Mutating a nanobody against a methionine–tRNA ligase domain

The target was the tRNA-binding domain of Thermus thermophilus methionine–tRNA ligase.

Target sequence: DFAKVELRVAEVLAAEKHPNADRLLVLRLSLGNEERTVVSGIAKWYRPEELVGKKVVLVANLKPAKLRGIESQGMILAAQEGEALALVTVEGEVPPGAVVK

Starting nanobody, numbered sequentially along the chain: EVQLLESGGGEVQPGGSLRLSCAASGFTVSDYNMSWYRQAPGKQREWVSYIFRSGRTNYAESVKGRFTISRDNAKNTLYLQMSSLRAEDTAVYYCAKSNYGGSLADGGPTMLVWGQGTLVTVKP

Modelled complex:
Amino acid sequence: DFAKVELRVAEVLAAEKHPNADRLLVLRLSLGNEERTVVSGIAKWYRPEELVGKKVVLVANLKPAKLRGIESQGMILAAQEGEALALVTVEGEVPPGAVVK
Amino acid sequence: EVQLLESGGGEVQPGGSLRLSCAASGFTVSDYNMSWYRQAPGKQREWVSYIFRSGRTNYAESVKGRFTISRDNAKNTLYLQMSSLRAEDTAVYYCAKSNYGGSLADGGPTMLVWGQGTLVTVKP
């Protein structure tokens, strides 16, 4: 069942606040030879400008979903405990698009 | 047919400057998000810079302050002005076109369309 979820490393190319929701950010992600737009509810913990260049882990095989009018083509992983949230990333150097298993 | 043709690469001393050009045909550069990537020998291709249809720009941390992405809409050409070059900037540089140049919310996965690349060599 783990093999049914496709996790990929992605790099944040750009981020901005969602025009219609204070808690959402809109991210443009590189997977190397592919780009995607993802909407994520991390605005309370991250400013858009600090995300550019960061590596994140993307659930790449989700059905697209609209979040307040913007289509999201995946979900980035975060760890949360109470009021604390941190994005999941890779410790070492791997390219955007790398498989996470 | 969409084509991207990079030029302007060459050898340069550390601390030097180069301006890379990417001539586009088959589409209007200002209608799309455009980017530069690079690939050093034996390494993975990495993102360098991004320019949005709006003109907003973003840079990888390793080049911020040294590289400037721009475009000339009259010439339908994307540029990368590189300064303060270092040995680690040695790579083949590729320009790339996103599928659609709208806002970040333009939908669907986008496969990048690539140029053939231009080699930049910074002498050690």

Binding was never measured, and all structures and outcomes described here are computed predictions.

The first step was M111K in the binder's CDR3. The starting design could not be placed reliably on the target, so Met111 had no assignable contacts. Predicted affinity was higher, and the mutant became the baseline. Lys111 only grazed target Asn33, too little to explain the gain, though a positive charge may suit the nearby target Glu34.

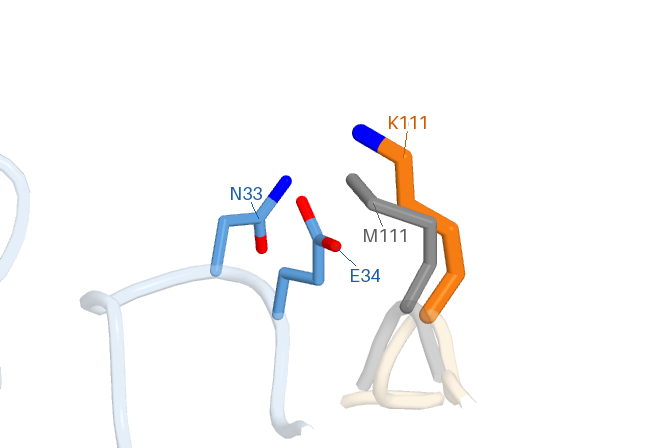
M111K beside target Asn33 and Glu34, with the old side chain gray, the new one orange and target residues blue. In every panel, a dashed line is a polar contact in that particular model; the text follows the consensus of the predictions, so the two can differ.

S98G removed a CDR3 hydroxyl that hydrogen-bonded to target Glu35. Predicted affinity was about the same, and the baseline stayed. Gly98 made no lasting contact, but binder Leu104 settled against target Leu27 and binder Trp114 against target Asn33, perhaps offsetting the lost bond.

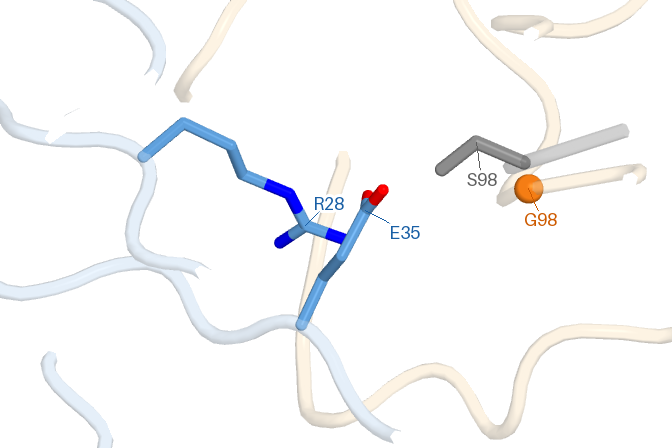
S98G with target Arg28 and Glu35.

In CDR2, Y59I replaced a tyrosine that only brushed target Val52. The mutant was expected to bind about as well and was not kept. Ile59 had no steady partner. Hydrogen bonds from elsewhere in the binder to target Asn33, Glu35 and Thr37 also disappeared, suggesting that they were dispensable.

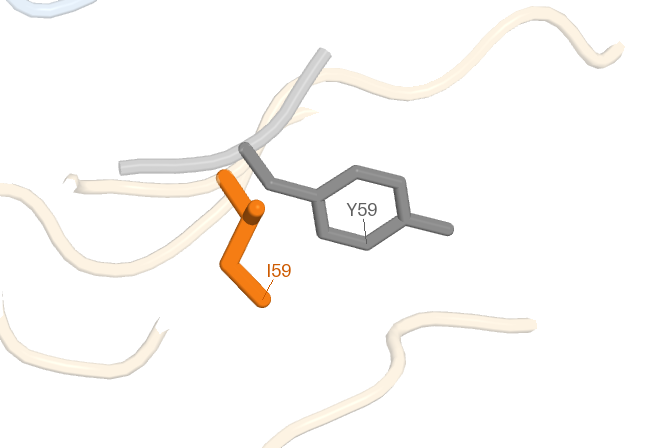
Y59I, with no target residue close enough to draw.

V29F enlarged a CDR1 residue that had no regular contact with the target. The result was expected to be a stronger binder and became the baseline. Phe29 also stayed off the target, while binder Asn99 gained contact with target Arg28 and binder Tyr50 and Trp114 lost hydrogen bonds. The benefit may have been indirect, through the arrangement of the loops.

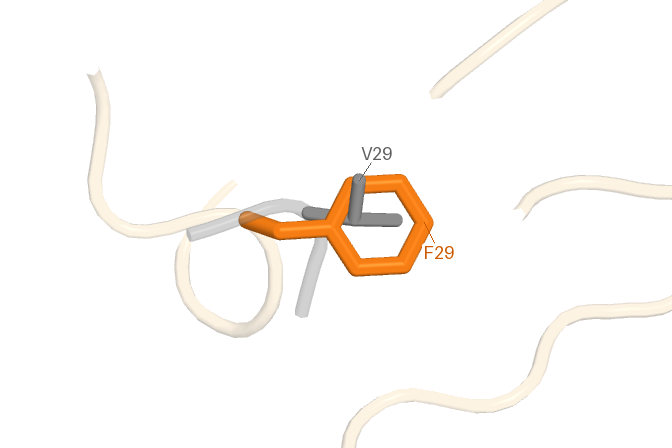
V29F, with no target residue within drawing range.

S54D put an acid in place of a CDR2 serine that lacked a steady target partner. Predicted affinity was higher, so the mutation was carried forward. Asp54 found no partner either, and the contacts did not explain the improvement.

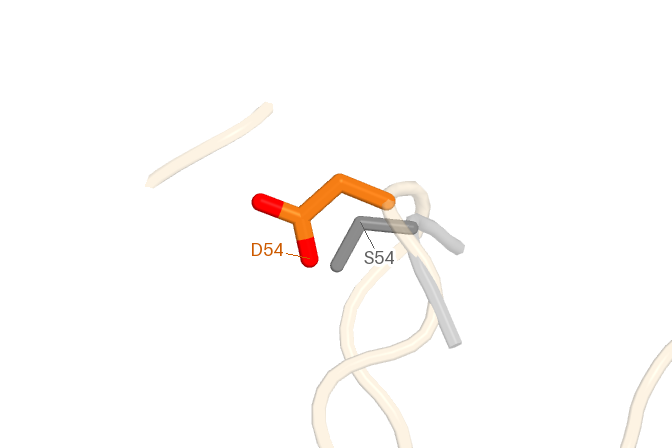
S54D, with no target residue near enough to show.

G107Q added a side chain to a CDR3 glycine that lightly touched target Thr37. Predicted affinity was probably lower, and the baseline was retained. Gln107 only skimmed target Arg28, Thr37 and Glu71. Some contacts formed elsewhere, but binder Tyr37 left target Ser30. If the loss was real, the loop may have needed glycine's backbone freedom.

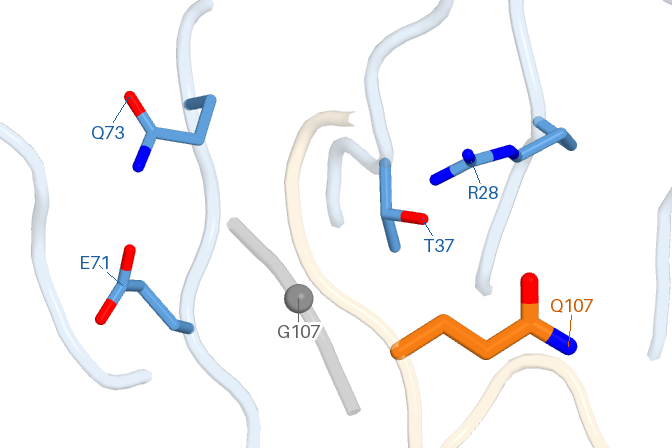
G107Q with target Arg28, Thr37, Glu71 and Gln73.

T110W replaced a CDR3 threonine that hydrogen-bonded to target Arg28 and paired backbone to backbone with target Glu35. This design was expected to be a far weaker binder and was dropped. It no longer had a reliable placement on the target. The bulky indole probably could not fit where the two backbones came together.

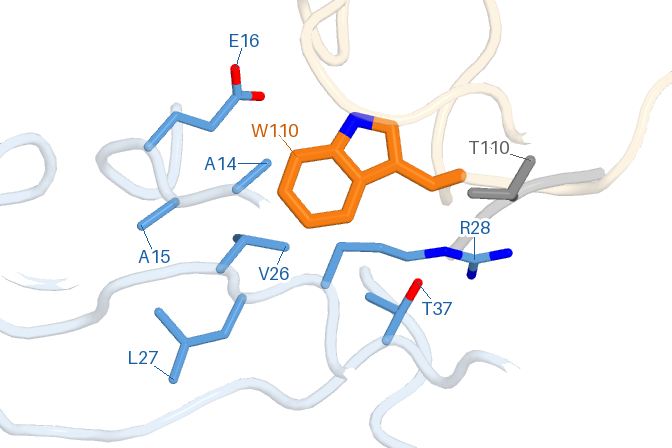
T110W, with the old binder laid onto the new pose, near target Ala14 to Glu16, Val26 to Arg28 and Thr37.

F52I exchanged a CDR2 ring resting on target Ala14 for a branched side chain. Predicted affinity hardly moved, and Phe52 stayed. Ile52 made only glancing contact with that alanine. New backbone hydrogen bonds from binder Leu104 and Leu112 may have balanced contacts lost by binder Ser35 and Tyr37.

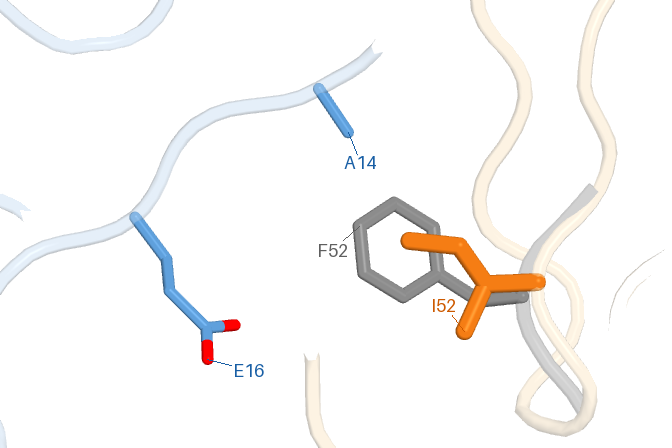
F52I with target Ala14 and Glu16.

R56K shortened a CDR2 residue that formed a salt bridge with target Glu16. The mutant was expected to be a comparable binder and was not adopted. Lys56 held no steady contact, so the bridge apparently contributed little, as is common when water competes for charged groups.

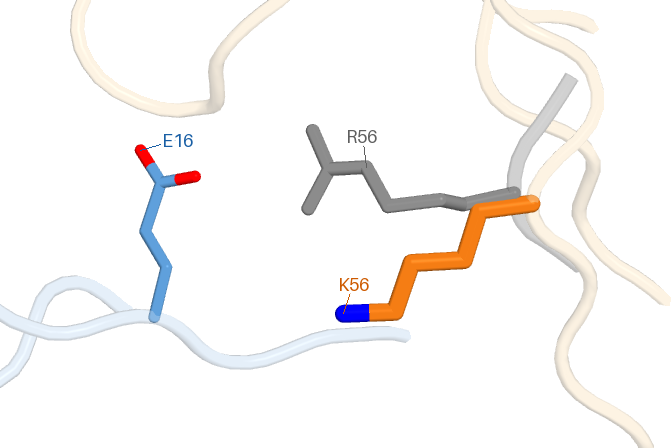
R56K with target Glu16.

N58M altered a CDR2 asparagine that hydrogen-bonded to the backbone of target Leu13 and lay against target Val52. Predicted affinity was far lower, and the mutation was discarded. Met58 kept the valine contact but not the bond, and binder Ser35, Tyr37 and Gln44 lost contacts too. The amide may have helped position the whole binding face.

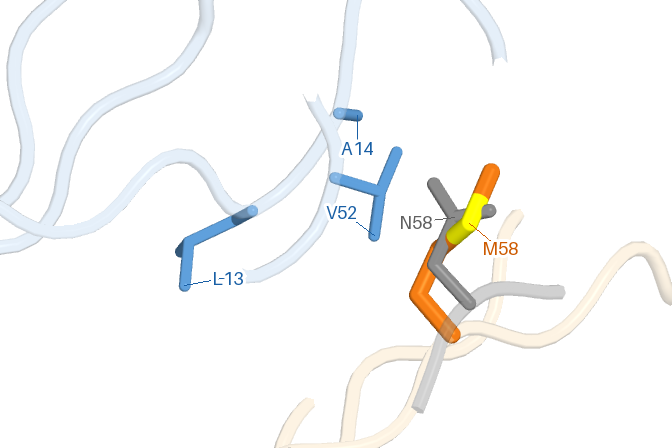
N58M with target Leu13, Ala14 and Val52.

N58W swapped the same backbone-bonding amide for a large ring. The design was expected to be a weaker binder, leaving the baseline in place. Trp58 spread over target Ala14, Glu49 and Val52 amid gains and losses elsewhere. Broader packing apparently could not replace the bond to target Leu13.

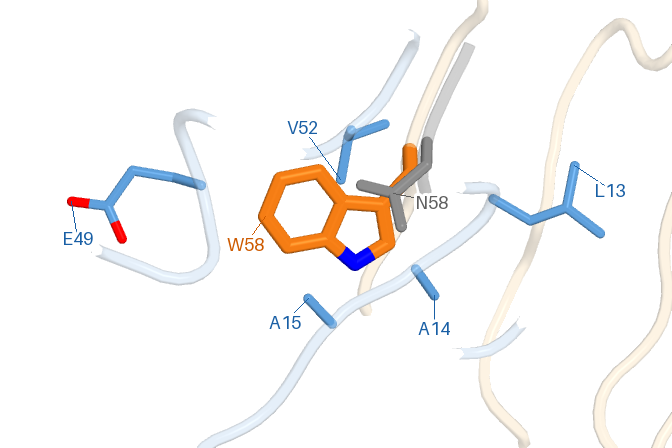
N58W with target Leu13, Ala14, Ala15, Glu49 and Val52.

L112P changed a CDR3 leucine that lay across target Asn33, Glu34 and Glu35. Predicted affinity was lower, so the leucine stayed. Pro112 reached only target Glu35, and binder Ser35 and Tyr37 lost contacts, although others formed. Proline's compact ring probably covered this stretch less well and may have constrained the loop.

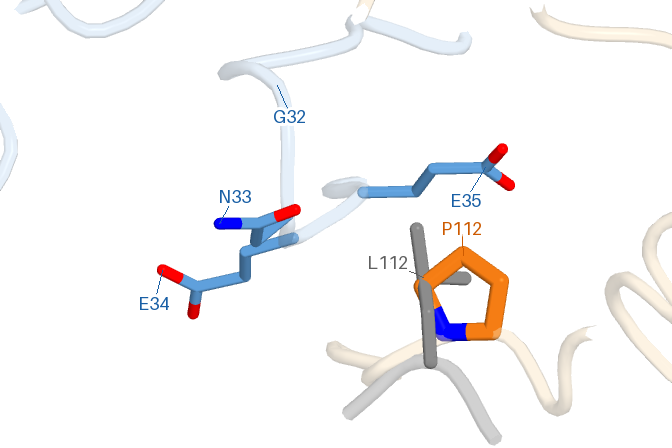
L112P with target Gly32 to Glu35.

L112E put an acid in place of that packing leucine. The mutant was expected to be a far weaker binder and was set aside. No dependable binding arrangement emerged, plausibly because the carboxylate gave up nonpolar contact and repelled target Glu34 and Glu35.

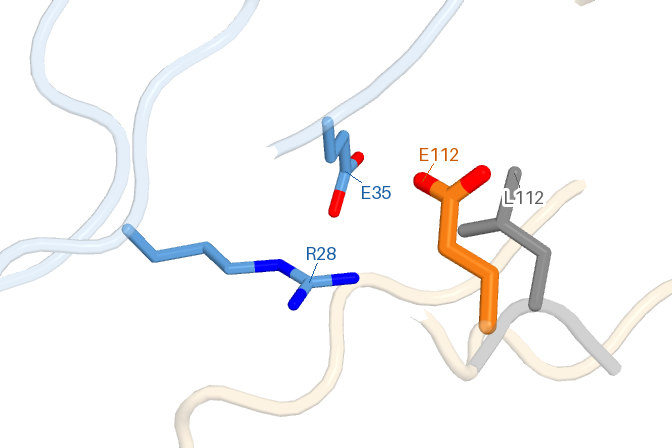
L112E, with the old binder laid onto the new pose, beside target Arg28 and Glu35.

P109Q replaced a CDR3 proline that leaned on target Gln73. With predicted affinity essentially unchanged, the baseline stood. Gln109 kept that contact, reached target Arg36 and hydrogen-bonded to target Glu34. Losses elsewhere, including the bonds from binder Ser35 and Ser98 to target Glu35, may have cancelled these gains.

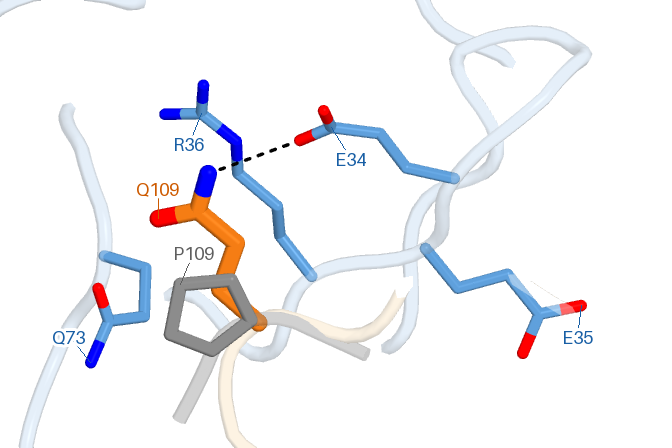
P109Q with target Glu34, Glu35, Arg36 and Gln73.

The next step, P109D, exchanged the same proline for a short acid. Predicted affinity was far lower, and the mutation was not kept. Asp109 lost target Gln73 and only grazed target Arg28 and Glu35, while binder Ser35, Tyr37 and Gln44 shed contacts. Since glutamine was tolerated, negative charge near the target's glutamates was a likelier cause than loss of the ring.

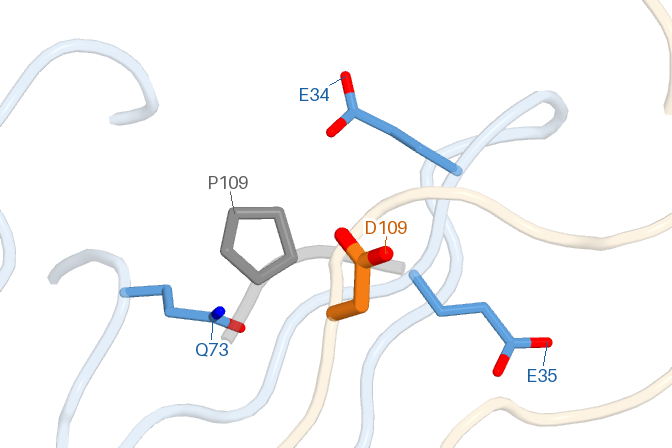
P109D with target Glu34, Glu35 and Gln73.

L112Q substituted a neutral amide for the leucine covering target Asn33 to Glu35. The result was expected to be a much weaker binder and was dropped. The nanobody sat differently, and Gln112 had no lasting contact. This suggested that losing the hydrophobic side chain was costly even without an added charge.

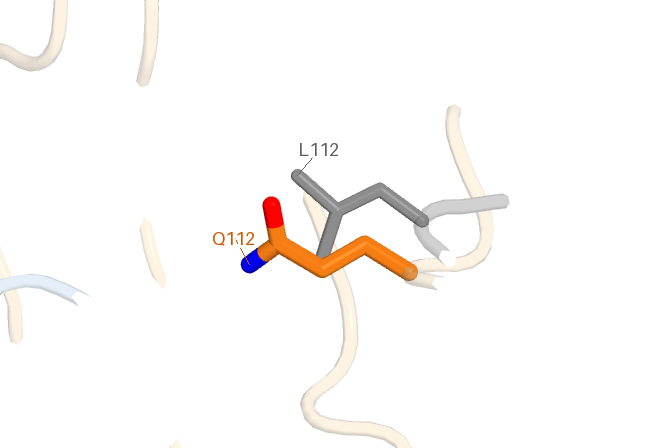
L112Q, with the old binder laid onto the new pose and no target residue close enough to draw.

L112R placed a positive charge where the leucine had met the target's glutamates. Predicted affinity was far lower, and the baseline held. The binder could not be positioned with confidence. Despite its acidic side chains, this stretch of the target seemed to favor nonpolar packing over a complementary charge.

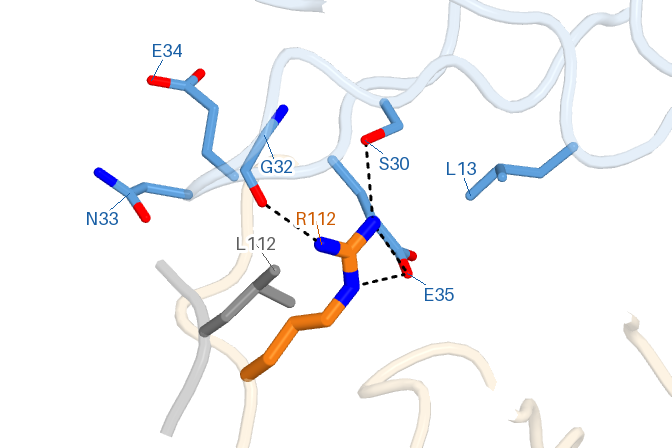
L112R with target Leu13, Ser30 and Gly32 to Glu35.

R53A trimmed a CDR2 arginine that had no steady contact with the target. Predicted affinity was slightly higher, and the mutation joined the baseline. Ala53 likewise had no partner, so the contacts left this small gain unexplained.

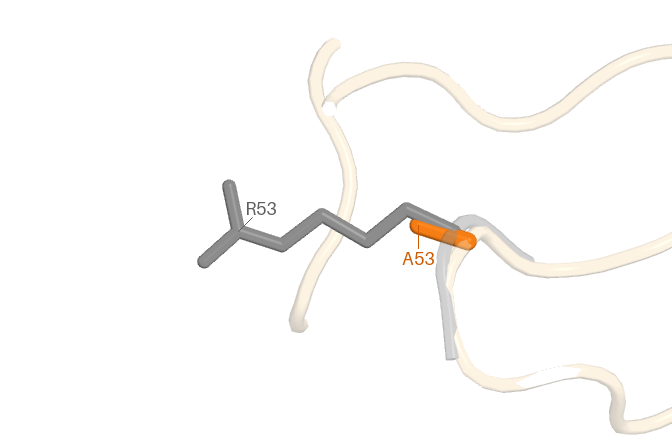
R53A, with no target residue within drawing range.

N58Y replaced the asparagine that bonded to the backbone of target Leu13 and touched target Val52. The mutant was expected to be a far weaker binder and was rejected. Tyr58 lay against target Leu13, Ala14 and Val52 and bonded to the backbone of target Ala15 instead. Among other shifts, binder Thr110 lost its backbone pairing with target Glu35. As with methionine and tryptophan, losing the original bond was the likely problem.

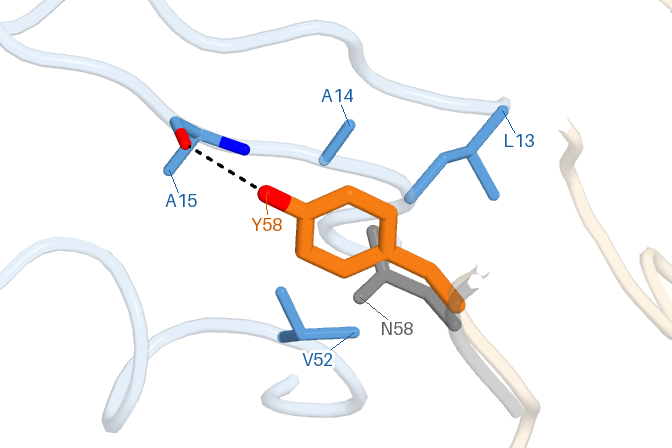
N58Y with target Leu13, Ala14, Ala15 and Val52.

The best design was V29F/R53A/S54D/M111K. It was expected to be a far stronger binder than the starting nanobody, and its interface was modelled with moderate confidence.

Final sequence: EVQLLESGGGEVQPGGSLRLSCAASGFTFSDYNMSWYRQAPGKQREWVSYIFADGRTNYAESVKGRFTISRDNAKNTLYLQMSSLRAEDTAVYYCAKSNYGGSLADGGPTKLVWGQGTLVTVKP

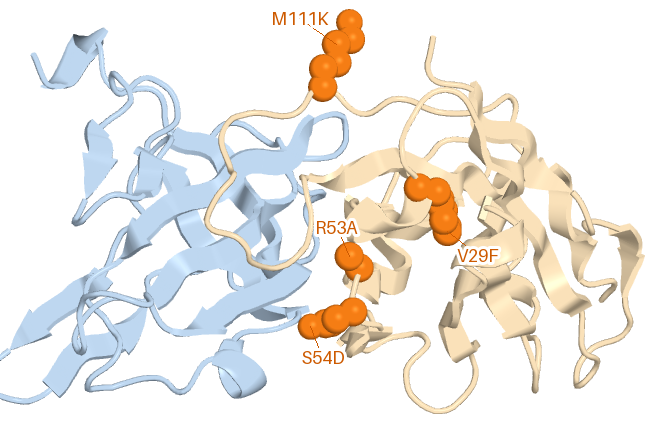
The whole final complex, with the target pale blue, the binder pale orange and side chains that differ from the start as orange spheres.

The predictions favored keeping three binder residues in particular: Asn58, a small amide bonding to the backbone of target Leu13; Thr110, compact enough for backbone pairing with target Glu35; and Leu112, a hydrophobic cover for target Asn33 to Glu35. Other contacts in the final model were never tested by mutation. Binder Leu104 lay across target Ala14 to Glu16 and Val26 to Arg28, the binder's aromatic Trp47 and Tyr50 met target Leu13, and binder Ser35 and Tyr37 hydrogen-bonded to target Glu35.

On the binder, the predictions disfavored methionine or large rings at 58, tryptophan at 110, proline or polar and charged residues at 112, aspartate at 109 and probably glutamine at 107. They tolerated the substitutions tried at 52, 56, 59 and 98, as well as glutamine at 109. All the predicted gains came from residues with little or no target contact, so the favored design kept its central contacts and carried Phe29, Ala53, Asp54 and Lys111 around them.